# A nanobody against a Bacillota transglycosylase: the interface, swap by swap

The starting design was a 123-residue nanobody (VHH) against a transglycosylase from Bacillota, whose sequence here may be just one domain. It sat with CDR1 and CDR2 against the target's helices, while CDR3 stretched from those helices to a group of strands that the framework also touched. All structures and binding outcomes here were computed, not measured.

Target sequence: MKNTYCDKCKKGFIVEVKSEQLEGNIERVYFTCPHCGEDYTSYYTNVLVQIKQRKVRELAEKFEKERNPLKAEKIFKQYQKAKKTVGEEMEKLRKRIQASTN

Starting nanobody: QVQLQESGGGLVQAGGSLRLSCTTSGLTFILYELSWFRQAPGEEREFVGAISWIEDSTDYADSVKGRFTISRDNAKNTFYLQMNSLKTEDTAVYYCAALDLLLNPNRVLYDYWGQGTQVTVSS

Folding the sequences together gives this model.
């Protein structure tokens, strides 16, 4: 059973997701090819990103429970805005870590 | 905590139909992309199809287009794979999977998988 192919050695494998703590309270979520050891970062996260993600999940749950269509539309717009902000914060983290390792 | 459970697999004759169910718990649909995969013995796991909540749109592998339909019932926390005009080549273990779009905005990996349900198509 396999989930992906390794870009380096072209062999398939079942992904095992791992995490490690980096400087600045940043967590790297990654996996490795068990055949050649090639390392793949899935994403970076920190407490700020996680707090913002919690807000997005709360809005999603509120949207799912709301029966009034006008209120639901308002919540959905808030959800979309919050989700966009999380994406931007995660991309900033990715760029910051990549800059510090170059 | 997200959990997925497939059901509805079994033995069916070629040309027949079968509906698989994936019951979810802990899943808020707009946060996830929901998909079906299958794996025959000795082969790689193969994408079958996906459904997106926002667009209520479906995407299917070429080998199943026109024969398989994915749908969902949010009130039952369940999504379905309706399989029609079944062929012996459709014999496989079928898995449902969910991708947390908030954690994986680039869609690198599916985060949650069911345990699988066997579908056997006899000639």
């Amino acid at each position: 059973m396999k989930n992906t192919y390794c870009d380096k050695c072209k062999k398939g494998f079942i992904v095992e997701v791992k995490s490690e703590q980096l400087e600045g309270n940043i967590e790297r979520v990654y996996f490795t090819c068990p055949h050649c050891g090639e390392d793949y970062t899935s994403y970076y996260t920190n407490v700020l990103v996680q707090i913002k993600q919690r807000k997005v999940r709360e809005l999603a749950e509120k949207f799912e429970k709301e029966r009034n269509p006008l209120k639901a539309e308002k919540i959905f717009k808030q959800y979309q805005k919050a989700k966009k902000t999380v994406g931007e914060e995660m991309e900033k983290l990715r760029k910051r870590i990549q800059a510090s390792t170059n | 905590q997200v959990q997925l459970q497939e059901s509805g697999g079994g033995l069916v004759q070629a040309g027949g139909s079968l509906r698989l169910s994936c019951t979810t718990s802990g899943l808020t649909f707009i946060l996830y992309e929901l998909s079906w995969f299958r794996q025959a013995p000795g082969e790689e796991r193969e994408f079958v199809g996906a459904i997106s909540w926002i667009e209520d749109s479906t995407d299917y592998a070429d080998s199943v287009k026109g024969r398989f339909t994915i749908s969902r019932d949010n009130a039952k926390n369940t999504f379905y794979l309706q399989m029609n005009s079944l062929k012996t080549e459709d014999t496989a273990v079928y898995y449902c999977a969910a991708l947390d779009l908030l954690l994986n905005p680039n869609r690198v990996l599916y985060d949650y998988w069911g345990q699988g349900t066997q579908v056997t198509v006899s000639s």

Numbering runs sequentially along each chain, without an antibody scheme. In the nanobody's CDR1, Thr28, Ile30 and Leu31 gathered around target Ala60, and Trp53 of CDR2 lay against target Phe63. In CDR3, Asp100 formed a salt bridge with target Arg57, Leu102 nestled among helical residues, and Leu103, Asn104, Val108 and Leu109 met the strands. Framework residues Glu44 and Trp113 rested on target Tyr5 and Asn3, respectively.

A script chose the swaps. Each mutant was built from, and compared with, the best design so far, called the baseline.

## The helical face and neighboring strands

The first mutant changed Thr28 to Phe in CDR1, with Leu102 to Phe and Leu109 to Phe in CDR3, and was a poorer predicted binder. Thr28 had touched target Ala60 and Glu64, Leu102 had fitted among target Gln53, Val56, Arg57 and Val86, and Leu109 had covered target Val15 and Phe31. No reliable pose emerged, so crowding by the larger rings is only a possibility.

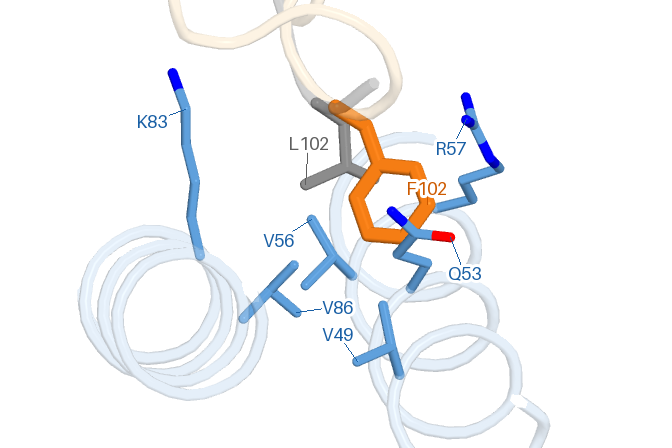
Leu102 to Phe, overlaid on the earlier pose near target Gln53, Val56, Arg57 and Val86, with the old side chain gray, the new one orange and target residues blue. The close-ups each come from a single predicted structure, whose polar contacts are dashed; the text counts only contacts that most of the models share.

Predicted binding was also reduced by Ile30 to Ser, Trp53 to His and Leu109 to Val, one swap in each CDR. Ile30 had lain against target Ala60, Phe63 and Tyr79, sharing Phe63 with the nanobody's Trp53. The mutant's placement was uncertain, but all three swaps removed nonpolar surface, which may have loosened the packing.

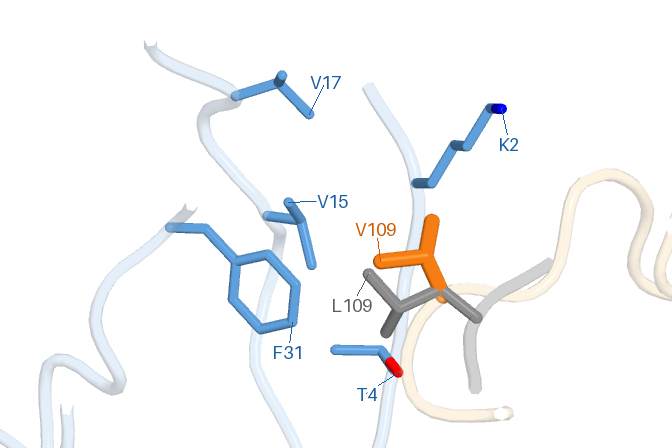
Leu109 to Val, with target Val15, Val17 and Phe31.

Thr28 to Pro and Leu31 to Asp in CDR1, plus Glu55 to Gly in CDR2, were predicted to be damaging. Leu31 had leaned on target Arg57 and Ala60, whereas Glu55 had no consistent partner. The new contacts could not be trusted. Aspartate may have been a poor substitute for leucine's nonpolar packing, and proline and glycine can both alter a loop's shape.

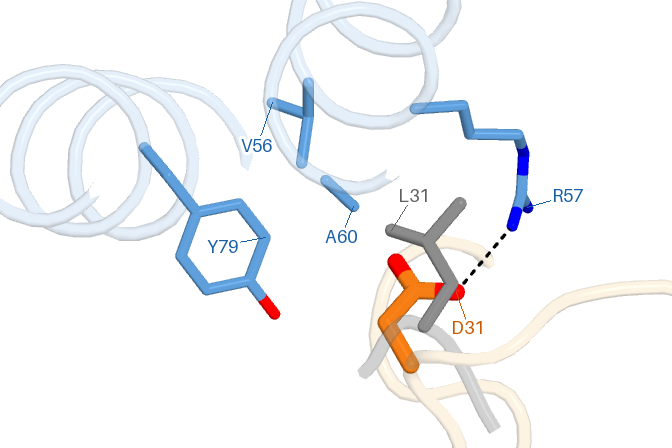
Leu31 to Asp, with target Val56, Arg57, Ala60 and Tyr79.

Combining Leu27 to Gly in CDR1 with Leu102 to Trp and Leu103 to His in CDR3 gave a poorer predicted binder. Leu27 had only grazed target Glu64, while Leu103 had rested on target Tyr43. Tryptophan may have fitted badly in the helical site of Leu102, though without a dependable pose the cause stayed open.

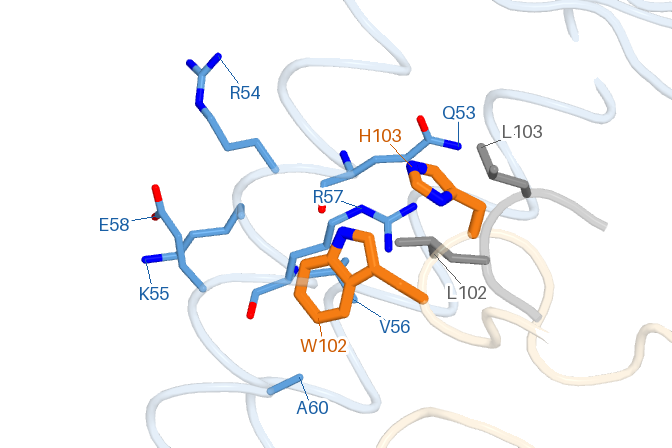
Leu102 to Trp and Leu103 to His, overlaid on the earlier pose near target Gln53, Val56 and Arg57.

Leu31 to Val in CDR1 and Asp100 to Ile in CDR3 reduced predicted binding. Both original residues had engaged target Arg57, one through packing and the other through charge. The mutant could not be placed with confidence, but isoleucine cannot form a salt bridge and valine has less reach than leucine, so either swap could have mattered.

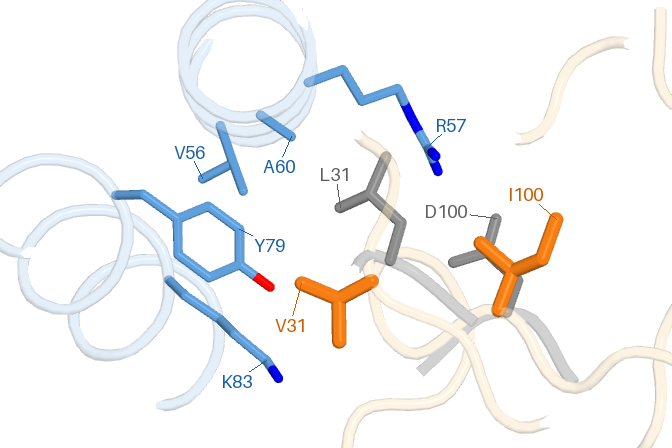
Leu31 to Val and Asp100 to Ile, overlaid on the earlier pose near target Arg57, Ala60 and Tyr79.

## Around target Glu64, Phe63 and Lys83

Phe29 to Arg in CDR1 and Leu101 to Thr in CDR3 improved predicted binding, and this mutant became the baseline. The old hydrophobic residues had merely brushed target Glu64 and Lys83, respectively. Arg29 now made a salt bridge and a backbone hydrogen bond with that glutamate, and Thr101 hydrogen-bonded to the lysine. Nanobody Thr28 also gained contact with target Glu61. Polar partners plausibly suited these charged residues better, although the two swaps were not tested separately.

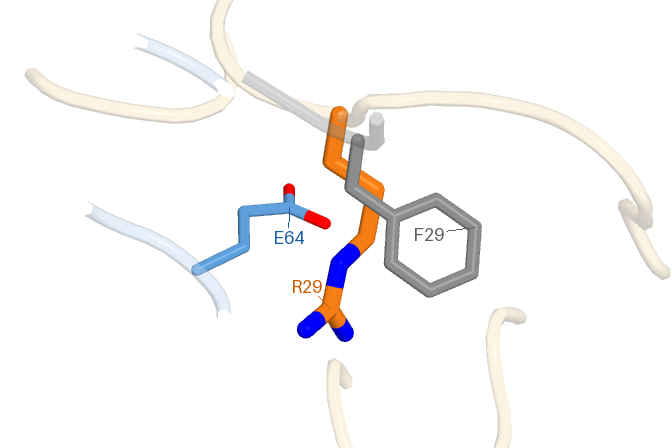
Phe29 to Arg, with target Glu64.

On that baseline, Ile30 to Trp in CDR1 with Trp53 to Ala in CDR2 was predicted to be damaging. The swaps replaced both residues covering target Phe63, and no convincing arrangement was found. A large ring added to one loop apparently could not stand in for a ring removed from the other.

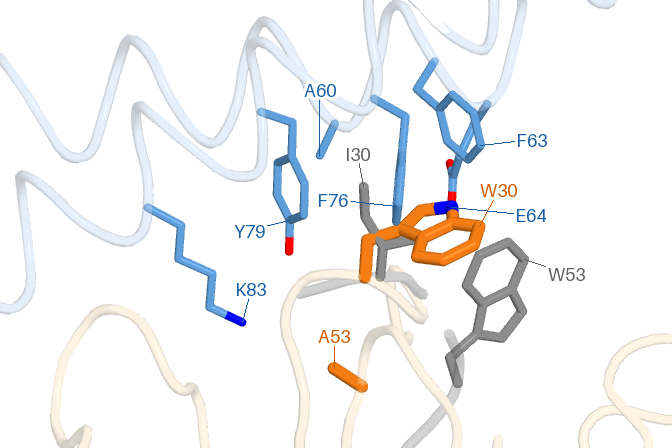
Ile30 to Trp and Trp53 to Ala, with target Ala60, Phe63, Phe76 and Tyr79.

The CDR3 mutant carrying Thr101 to Glu, Leu103 to Ile and Val108 to Tyr was a poorer predicted binder. In the baseline, Thr101 bonded to target Lys83, Leu103 met target Tyr43, and Val108 skimmed target Phe31 and Thr41. Glutamate could in principle have paired with the lysine, but the pose was unresolved and the contacts did not explain the loss.

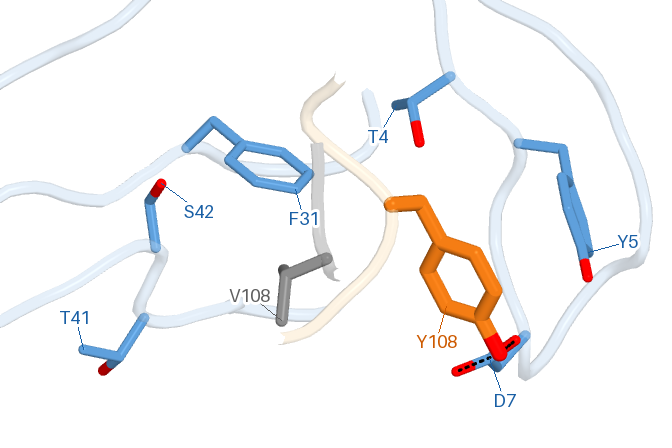
Val108 to Tyr, with target Thr4, Phe31, Thr41 and Ser42.

## CDR3 between target Gln53 and Tyr43

Predicted binding was sharply reduced by Leu102 to Phe and Tyr110 to Ser, both in CDR3. Besides its packing, baseline Leu102 made a backbone hydrogen bond to target Gln53, while Tyr110 hardly reached target Asn3. That made position 102 the likelier cause, but the mutant had no trustworthy pose, and the tyrosine might have supported the loop itself.

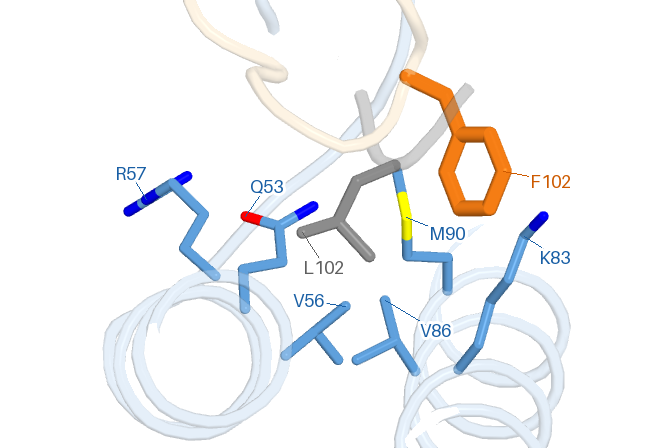
Leu102 to Phe, with target Gln53, Val56, Arg57 and Val86.

Arg29 to Val in CDR1, together with Leu103 to Gly and Asn104 to Arg in CDR3, made a poorer predicted binder. The original side chains had supplied a salt bridge to target Glu64, packing against target Tyr43 and a hydrogen bond to target Ser42. What replaced these was unclear, though disturbing several contacts at once may have added up.

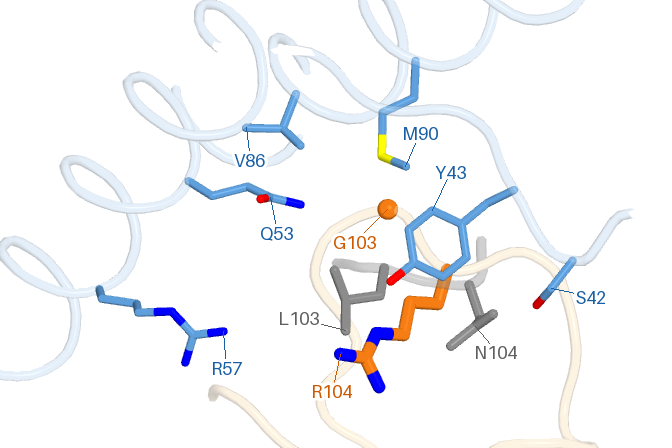
Leu103 to Gly and Asn104 to Arg, with target Ser42, Tyr43 and Met90.

Ile54 to Leu in CDR2 and Leu102 to Thr in CDR3 were predicted to be damaging. Leu54 kept isoleucine's contact with target Phe76, but Thr102 touched only target Gln53, giving up Val56, Arg57 and Val86. Nanobody Leu31 also lost contact with target Tyr79, and Asn104 lost its bond to target Ser42. Threonine was probably too short and polar to fill the leucine's site.

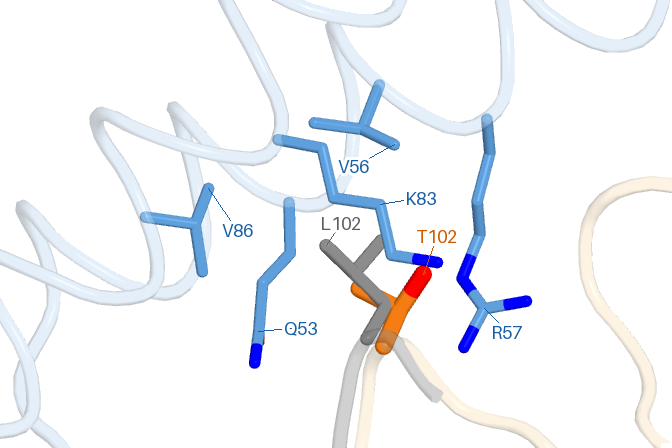
Leu102 to Thr, with target Gln53, Val56, Arg57 and Val86.

Ile54 to Val in CDR2 with Leu103 to Asp in CDR3 left predicted binding essentially unchanged, so the baseline stayed. Val54 still met target Phe76, while Asp103 traded packing against target Tyr43 for a salt bridge with target Arg57. The new bridge may have offset the losses, which included Thr28's contact with target Glu64 and Asn104's bond to target Ser42.

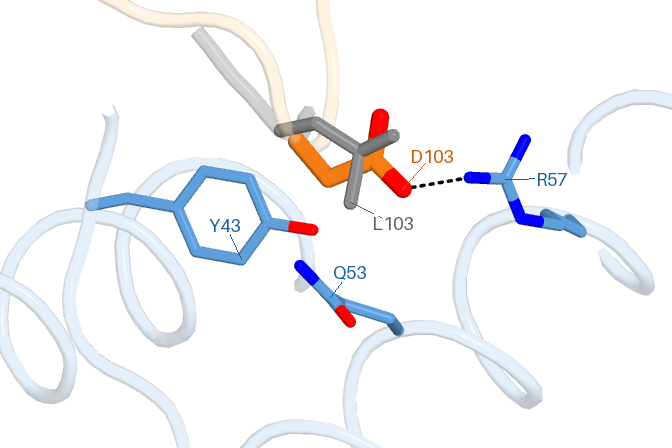
Leu103 to Asp, with target Tyr43, Gln53 and Arg57.

## Helical charges and the patch around target Val15

Arg29 to Phe, Glu55 to Asp and Thr101 to Leu, one in each CDR, reduced predicted binding. This was the starting design again, apart from a shorter acid at a position with no steady partner. Its pose was doubtful, but the result was consistent with losing the polar side chains that had met target Glu64 and Lys83.

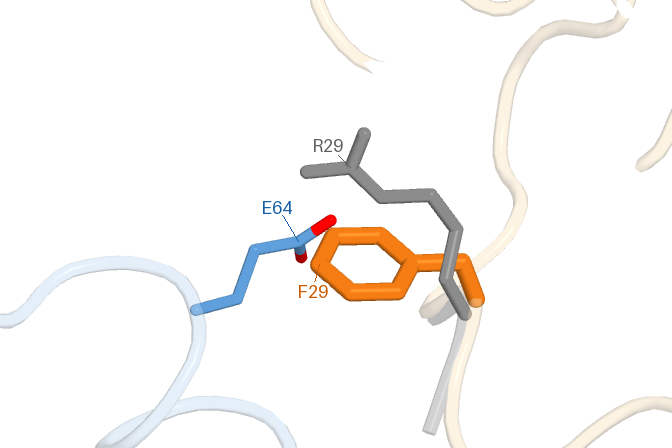
Arg29 to Phe, with target Glu64.

Ile54 to Asp in CDR2 and Leu109 to Tyr in CDR3 gave a better predicted binder, and both were carried forward. Asp54 stayed against target Phe76 and added a hydrogen bond to target Tyr79 and a salt bridge with target Lys83. Tyr109 lay across target Val15 and Val17, where leucine had covered Val15 and Phe31. Nanobody Arg29 gained packing against target Glu64, while Asn104 lost its bond to target Ser42. The new polar bonds, the broader ring on the valines, or both could have helped.

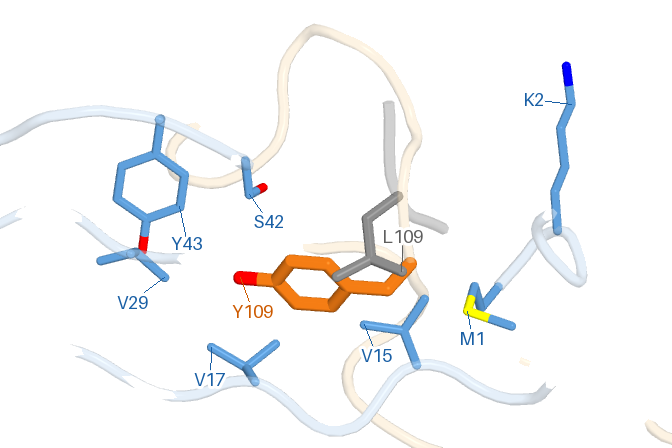
Leu109 to Tyr, with target Val15, Val17, Ser42 and Tyr43.

Reverting Arg29 to Phe in CDR1 and Asp54 to Ile in CDR2 was predicted to be tolerated, with too little difference to change the baseline. Phe29 held target Glu64 only through a backbone hydrogen bond, Ile54 had no lasting contact, and Thr28 lost target Glu61. Two salt bridges thus vanished at little apparent cost. This suggested that the retained Thr101 and Tyr109 mattered more to the earlier gains, although neither was tested alone.

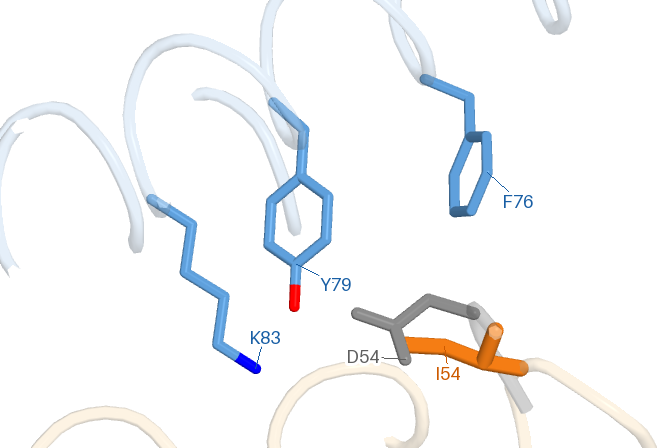
Asp54 to Ile, with target Phe76, Tyr79 and Lys83.

Asp54 to Val in CDR2, with Leu102 to Met and Tyr109 to Leu in CDR3, produced a poorer predicted binder. Val54 kept only target Phe76, and Met102 reached target Gln53, Val56 and Arg57 but missed Val86. Leu109 touched target Lys2, Val15 and Phe31 but not Val17, and nanobody Leu31 lost target Tyr79. Since Asp54 had just appeared dispensable, the altered CDR3 packing seemed the likelier explanation.

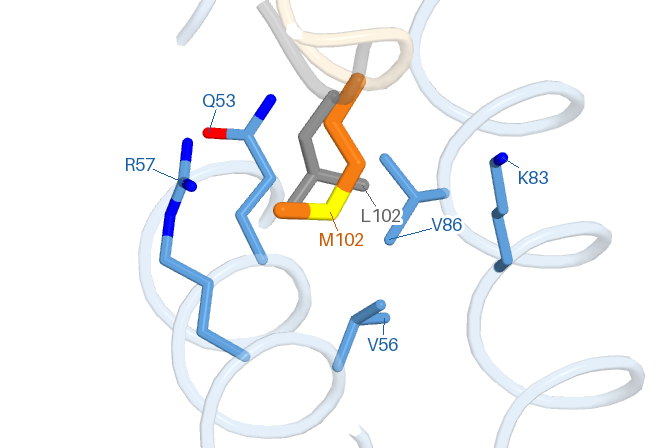
Leu102 to Met, with target Gln53, Val56, Arg57 and Val86.

## From target Ala60 to the N-terminal strand

Thr28 to Ile in CDR1 and Asp100 to Tyr in CDR3 were predicted to be severely damaging. Thr28 had sat against target Ala60 and Glu61, and Asp100 had paired with target Arg57. No credible pose was obtained. Losing that charge pair would fit the earlier Asp100 to Ile mutant too, though a bulkier residue at 28 may have contributed.

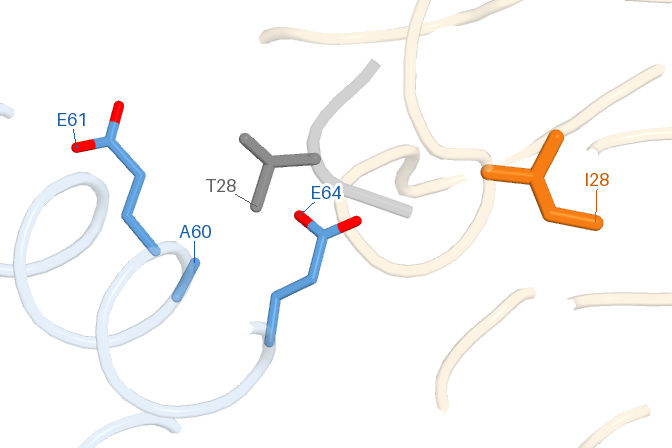
Thr28 to Ile, overlaid on the earlier pose near target Ala60, Glu61 and Glu64.

Ile30 to Val in CDR1, with Pro105 to Arg and Val108 to Ser in CDR3, was predicted to be advantageous, and all three swaps were kept. Val30 preserved isoleucine's contacts, adding packing against target Phe76 and a backbone hydrogen bond to target Glu64. Arg105 lightly touched target Ser42 and Tyr43, where proline had no regular partner. Ser108 exchanged packing against target Phe31 for a backbone hydrogen bond to target Thr4. In the framework, Arg45 gained hydrogen bonds to target Lys2 and Tyr5, and Tyr95 met target Met1. These scattered gains suggested that the nanobody had settled a little differently, with no single swap clearly responsible.

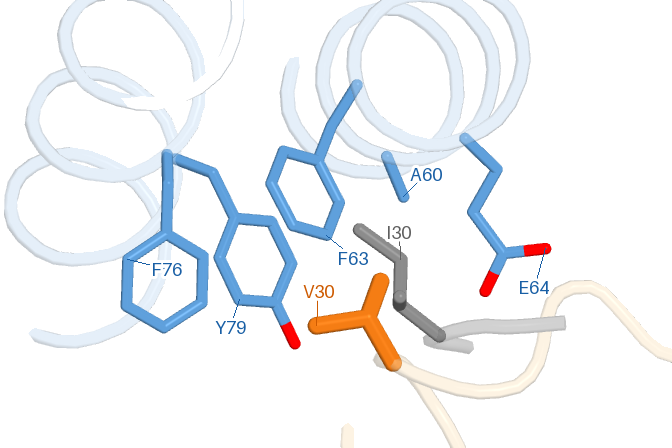
Ile30 to Val, with target Ala60, Phe63, Glu64, Phe76 and Tyr79.

## The interface as a whole

That mutant was the best design overall and a far better predicted binder than the start, with moderate confidence in its modelled interface. It carried Phe29 to Arg, Ile30 to Val, Ile54 to Asp, Leu101 to Thr, Pro105 to Arg, Val108 to Ser and Leu109 to Tyr.

Final nanobody: QVQLQESGGGLVQAGGSLRLSCTTSGLTRVLYELSWFRQAPGEEREFVGAISWDEDSTDYADSVKGRFTISRDNAKNTFYLQMNSLKTEDTAVYYCAALDTLLNRNRSYYDYWGQGTQVTVSS

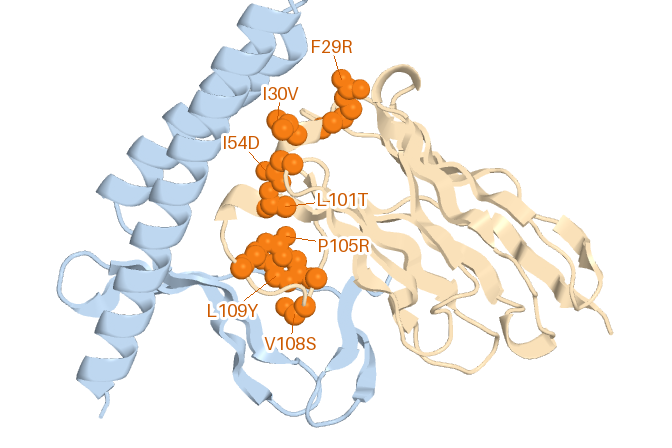
The whole final complex, with the target pale blue, the nanobody pale orange and side chains that differ from the start as orange spheres.

Because every mutant combined swaps, the preferences at individual positions remain inferences. On the helices, the predictions favored leucine at nanobody position 102, spanning target Gln53, Val56, Arg57 and Val86, and an acid at 100 facing target Arg57. They also favored aliphatic residues at 30 and 31, with tryptophan at 53, over target Ala60, Phe63, Phe76 and Tyr79, and a small hydrogen-bonding residue at 101 beside target Lys83. On the strands, they favored tyrosine at 109 over target Val15 and Val17, with serine at 108 and the framework meeting the target's N-terminus.

Nanobody Arg29 and Asp54 complemented nearby target charges but were jointly replaceable, and position 103 accepted an acid in one mutant. The predictions argued against combinations that removed the nanobody's Asp100, shrank Trp53 or put bulky hydrophobic residues at 28. Most consistently, they favored keeping Leu102, since every mutant with phenylalanine, tryptophan, threonine or methionine there was a poorer predicted binder.